Reading a minibinder's interface with an HPt domain protein

The target is an HPt domain-containing protein from Burkholderiaceae, and the binder is a 73-residue minibinder. Nothing here has been made or tested: the structures and outcomes are all computed.

Target sequence: MSSLNRRGCEPLDAVTLDLSELREVYGERDLRMLLNIALDEFDCQRLLFEAAFERKQWNPAAHALHRLTGTVAFFVGDERALEPLSRLERALRLHQVALAERAAGQARATLVAFRAAFAAEQREVCNTTEEIDAHRAECRPGSGAARERG

Starting design: MFDLSSRREIRRLLRELARLFRKKRKGRLTPRDQERVDELFDRIREYIKEHPGEGAAPIIKELLKRLEKRFNE

The predicted pose of the binder on its target:
Amino acid sequence: MSSLNRRGCEPLDAVTLDLSELREVYGERDLRMLLNIALDEFDCQRLLFEAAFERKQWNPAAHALHRLTGTVAFFVGDERALEPLSRLERALRLHQVALAERAAGQARATLVAFRAAFAAEQREVCNTTEEIDAHRAECRPGSGAARERG
Amino acid sequence: MFDLSSRREIRRLLRELARLFRKKRKGRLTPRDQERVDELFDRIREYIKEHPGEGAAPIIKELLKRLEKRFNE
């Protein structure tokens, strides 16, 4: 599926994180921890960005956006997905209000797409854990499972 | 302006570390590869020192800890 419209807004509904090498190196448990840390940092900075932007506090908004960009840059496979964030940050630092308001829509859409990508990866890790728990429940209840670790 | 060139460099270094870890898991890590691993850790640690306010810094710090531990296994 490569029918991206290069003349207008690109459809970034499914921003892809590049976790394959990290998953291989870290394993599921450590990757889960990294994703939890990343998502927590992302949510915190997104709240700070939105509050500052709403209050027209351009430098604090740019600072929060800088941190958001850094967080997602660590995981993104294609750095071009970061351009809307960088564009907005620059406009905020230059106090170019009209430019910032024009760039905010794409930047927010990008943040939504990254959050959805983080949440999807986090859920996959949780689903794996739930499948293990469900498998244990399907084995005879109270059988004194031989899988008890010593 | 957001310093993408520095982040692109860090991401490249982390990707190279992951590749070298893959070589280690397959028993193919050479002494020259180990020297490169040490250099990569040093360069990433210097980045964290220079950018302590970056949103990625806690994540990269934790990543480095765990990679270094696994390379020493």

The binder lays helices 1 and 3 across a helical face of the target. Its Leu14, Ala56, Ile60 and Leu63 gather around target Phe74, while Ile59 meets target Ala38 and Phe75. Around this hydrophobic center, binder arginines pair with the target's Asp18, Glu24, Asp30 and Glu79. Each step mutates the running best and is compared with it.

Step 1. Q: What do R11Q, G55A and L63I do together? A: They rank lower and are dropped. Binder Arg11 loses its charge, loop residue 55 gains a methyl, and residue 63, beside target Tyr26, Leu34 and Phe74, becomes beta-branched. No reliable pose emerges, so contacts cannot identify the cause.

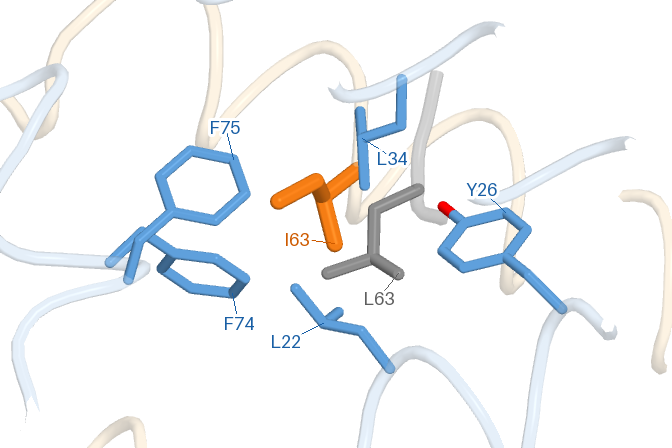
L63I near target Tyr26, Leu34 and Phe74, with the old side chain gray, the new one orange and target residues blue. Here and below, any dashes link polar atoms that lie close in one sampled model; the text goes by what most predictions agree on, which may be fewer bonds.

Step 2. Q: How do F2Y and E62Q fare? A: The pair comes out ahead in the prediction and is kept. In the binder's N-terminal loop, Tyr2 retains contacts with target His66, Thr69 and Gly70 and adds Ala73. On helix 3, Gln62 keeps target Ile37 but loses Leu34. Removing a charge beside hydrophobic residues may help, though neither mutation is isolated.

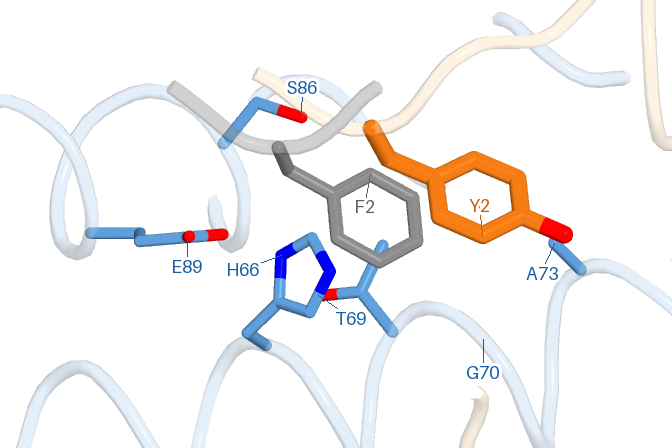
F2Y beside target His66, Thr69, Gly70 and Ala73.

Step 3. Q: What about L14V and L63V? A: This design ranks lower and is set aside. On helix 1, Val14 still touches target Phe74, but Val63 loses side-chain packing against target Leu22 and Tyr26. Valine may be too short here.

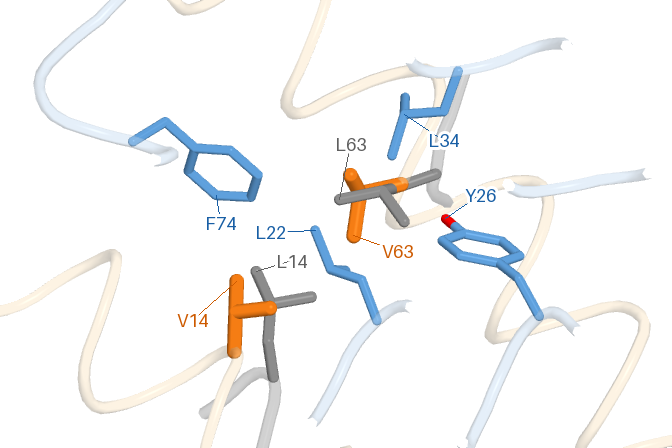
L63V and L14V with target Leu22, Tyr26, Leu34 and Phe74.

Step 4. Q: What does R7A do alone? A: It is predicted to be damaging, so Arg7 stays. On helix 1, the arginine forms a salt bridge with target Glu79 and hydrogen bonds to the backbone of target Ala73 and Val76. Alanine keeps only a contact with Ala73, suggesting that this position needs reach.

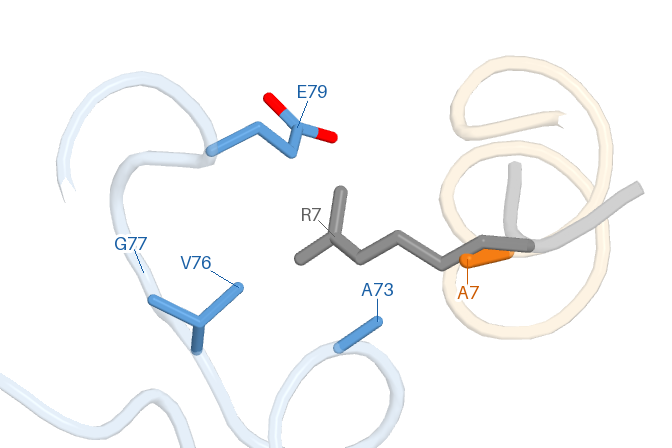
R7A near target Ala73, Val76 and Glu79.

Step 5. Q: What follows from M1E, L63K and R66L? A: The trio ranks far higher and becomes the running best. Binder Glu1 has no lasting target contact. Lys63 keeps target Tyr26 and Leu34, presumably through its hydrocarbon stem, but loses Leu22 and Phe74. Leu66 trades a salt bridge with target Asp30 for packing against Tyr26, Asp30 and Leu34. These contacts do not readily explain so large a gain.

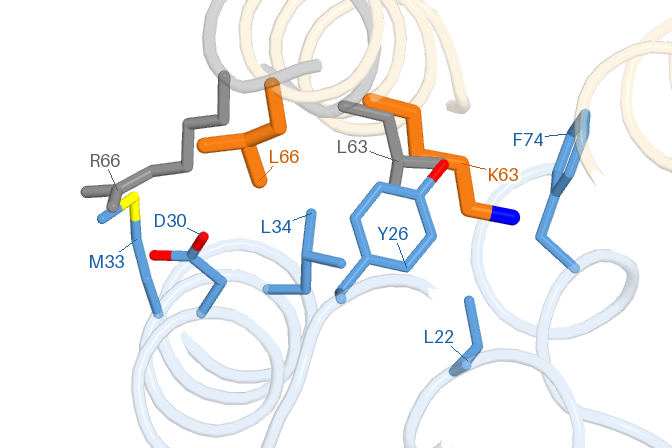
L63K and R66L beside target Tyr26, Asp30 and Leu34.

Step 6. Q: And R11L with I59F? A: They come out far behind in the prediction and are discarded. Binder Leu11 still touches target Ala73 and Phe74, but cannot replace arginine's hydrogen bond to the Ala73 backbone or its salt bridge with Glu79. Phe59 keeps target Phe75 and exchanges Ala38 for Leu34 and Phe74. The lost polar contacts are a plausible cause.

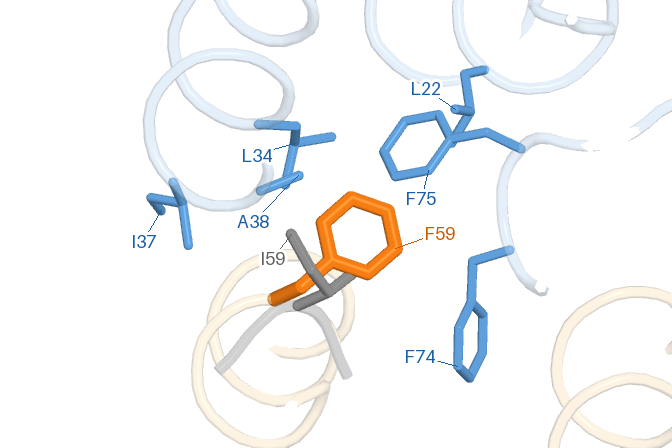
I59F among target Leu34, Ala38, Phe74 and Phe75.

Step 7. Q: How does the loop before helix 3 take P52Y and G53Q? A: The result ranks much lower and is dropped. Both binder residues leave target Arg67 for Glu41, and the pose shifts, costing Gly55 its backbone hydrogen bond to target Thr71. Replacing proline and glycine together may reshape the loop.

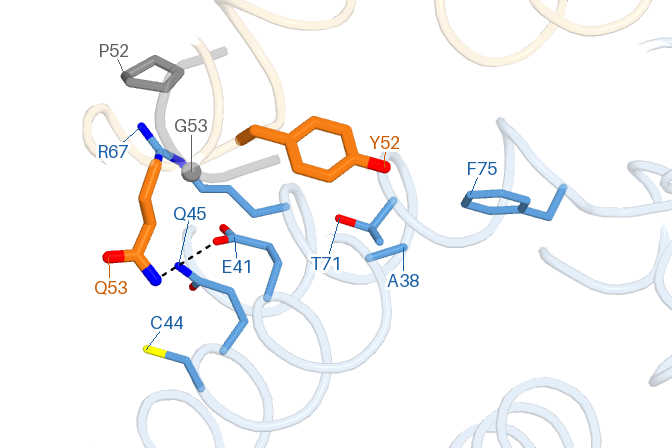
P52Y and G53Q near target Glu41, Arg67 and Thr71, with the old binder overlaid on the new pose.

Step 8. Q: What comes of R15N, I59Y and L66V? A: The set is predicted to be severely damaging and is abandoned. Binder Arg15 only grazes target Glu21, whereas Ile59 and Leu66 sit against the target. Tyrosine's hydroxyl may suit the hydrophobic site at 59 poorly, but without a trustworthy pose that remains a guess.

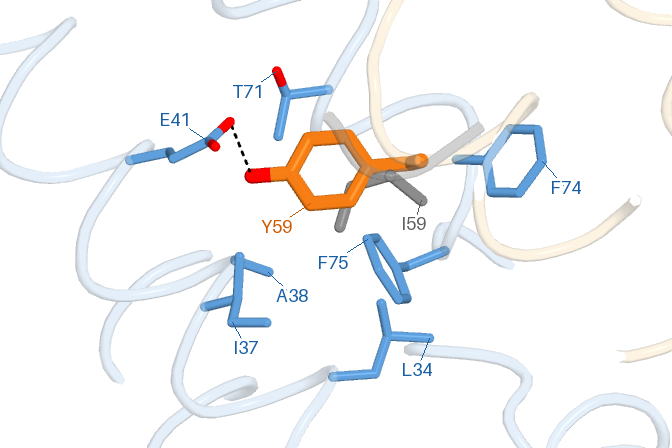
I59Y near target Ala38, Phe74 and Phe75.

Step 9. Q: What does G53D do by itself? A: It ranks higher and is carried forward. This binder loop residue exchanges a backbone hydrogen bond with target Arg67 for contact with target His66. A negative charge may suit that histidine and arginine neighborhood, although no salt bridge appears.

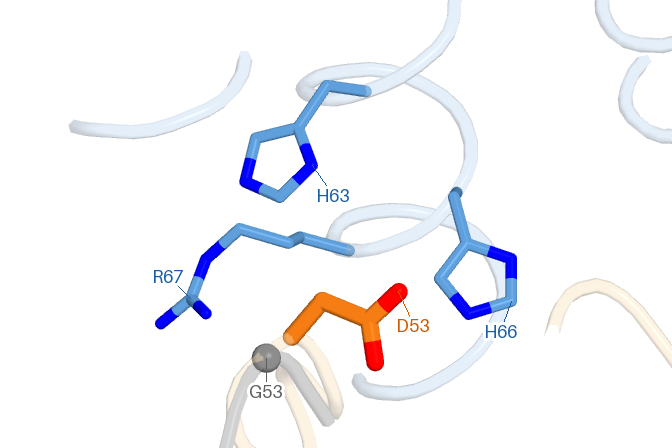
G53D near target His63, His66 and Arg67.

Step 10. Q: How about L14F and A56G? A: They are predicted to be advantageous, and both stay. Binder Phe14 replaces leucine against target Phe74, while Gly56 only brushes the ring that alanine rested on. Binder Ile59 now reaches Phe74 too. An aromatic partner, extra room, or both may improve the fit.

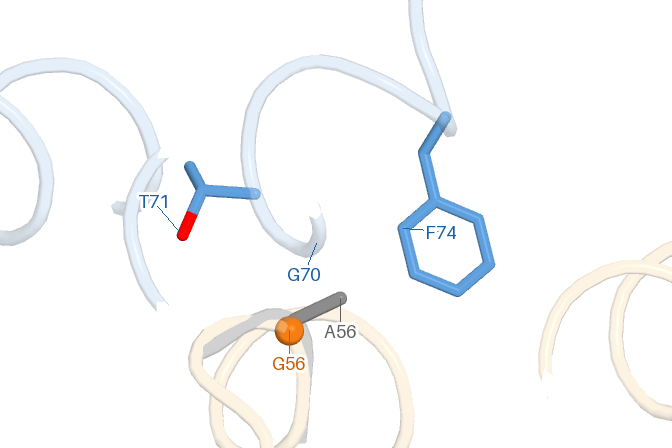
A56G beside target Gly70, Thr71 and Phe74.

Step 11. Q: What happens with F14E and G56A? A: The design falls far behind in the prediction and is rejected. Binder Glu14 leaves target Phe74 and hydrogen bonds to Tyr26, while Ala56 rests on target Gly70 and Phe74. Earlier running bests carried Ala56, so a charge beside the hydrophobic center is the likelier problem.

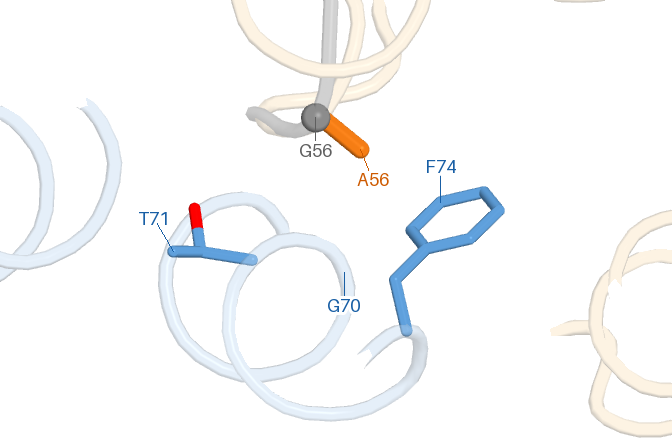
G56A beside target Gly70, Thr71 and Phe74.

Step 12. Q: What do D3L, L4S and R7M bring? A: They rank higher and join the running best. Unlike aspartate, binder Leu3 settles against target Ala73, Glu79 and Leu82. Position 4 stays unengaged. Met7 keeps target Gly70 and Ala73, swapping Thr69 for Phe74, and binder Tyr2 now meets target Glu79, Arg80 and Glu83. Broader hydrophobic coverage may explain the shared gain.

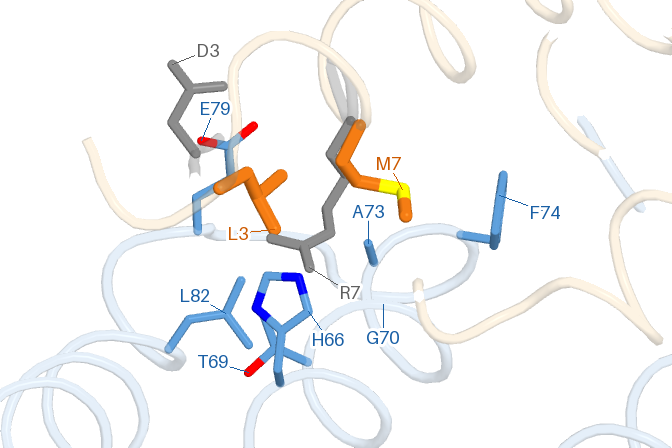
R7M and D3L with target Gly70, Ala73, Phe74, Glu79 and Leu82.

Step 13. Q: Where do Y2W, F14Q and D53T land? A: They come out behind in the prediction and are dropped. Binder Trp2 adds target Leu82 and Ser86, but Gln14 scarcely reaches Phe74, and Thr53 gives up aspartate's contact, by now with target His63. Losses at the center may outweigh gains at the edge.

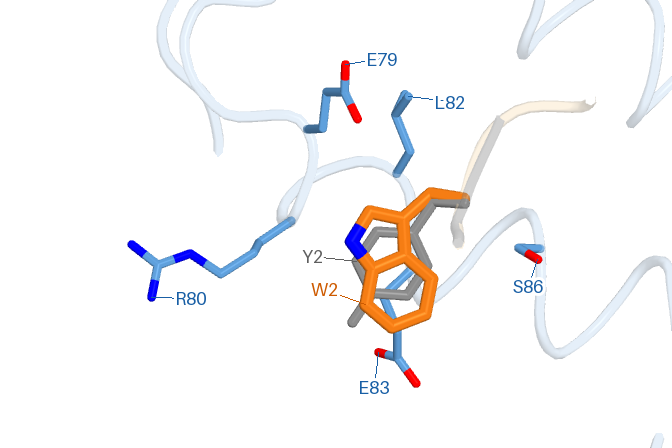
Y2W beside target Glu79, Arg80, Leu82, Glu83 and Ser86.

Step 14. Q: What about I59F paired with R70Y? A: They are predicted to be tolerated, with no clear gain, and are not kept. Binder Phe59 adds target Leu22 and Leu34 but loses Thr71. Tyr70 still touches target Tyr26 and replaces the Asp30 salt bridge with a hydrogen bond. This points toward R11L in step 6, although the backgrounds differ.

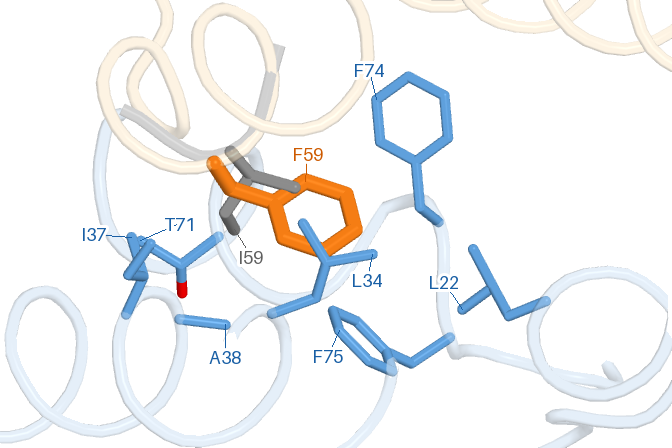
I59F among target Leu22, Leu34, Ala38, Phe74 and Phe75.

Step 15. Q: How do Y2L and I10Y compare? A: They rank about level, leaving the running best unchanged. Binder Leu2 keeps target Glu79 and Glu83 but loses Arg80, and Tyr10 touches target Phe74 as isoleucine does. Both positions seem to allow some variety.

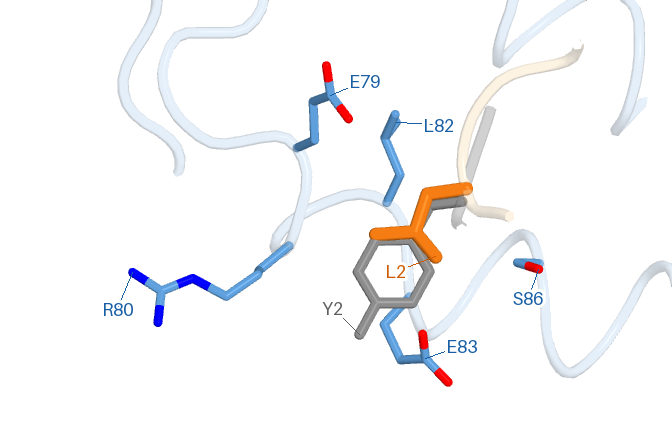
Y2L near target Glu79, Arg80 and Glu83.

Step 16. Q: What is the effect of R22L and D53H? A: The prediction hardly moves, and neither is adopted. On helix 1, Leu22 still touches target Glu24 but forfeits salt bridges with Glu21 and Glu24. Binder His53 swaps contact with target His63 for a backbone hydrogen bond to Arg67. Those salt bridges appear dispensable in this pairing.

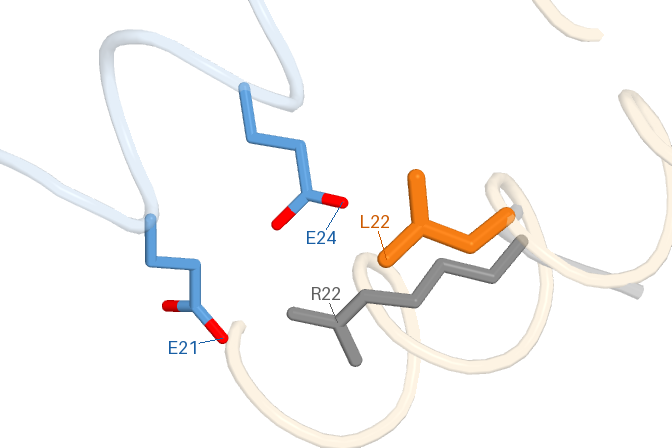
R22L beside target Glu21 and Glu24.

The overall best is the step 12 design, which ranks far higher than the start and has a confidently predicted interface. It carries M1E, F2Y, D3L, L4S, R7M, L14F, G53D, A56G, E62Q, L63K and R66L.

Final design: EYLSSSMREIRRLFRELARLFRKKRKGRLTPRDQERVDELFDRIREYIKEHPDEGGAPIIKQKLKLLEKRFNE

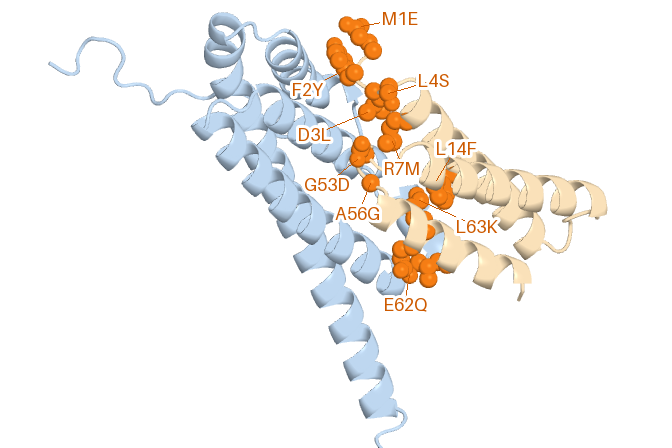
The final complex, with the target pale blue, the binder pale orange and side chains that differ from the start as orange spheres.

So what does this target want? The predictions favor hydrophobic cover for its Phe74, supplied by binder Met7, Ile10, Phe14, Ile59 and Ile60, with Leu3 extending the patch toward target Leu82. They favor length at binder position 7 and arginine at 11, which reaches the target's Ala73 backbone and Glu79. Along target Tyr26 and Leu34, they favor a long side chain at 63 and leucine at 66. In the binder's loop, aspartate at 53 beats glycine, and glycine suits 56.

The predictions disfavor alanine at 7 and designs with valine or polar residues at 14, uncharged residues at 11, beta-branched residues at 63, or Tyr52 together with Gln53. Only R7A and G53D are tried alone, so the other preferences are inferred from combinations.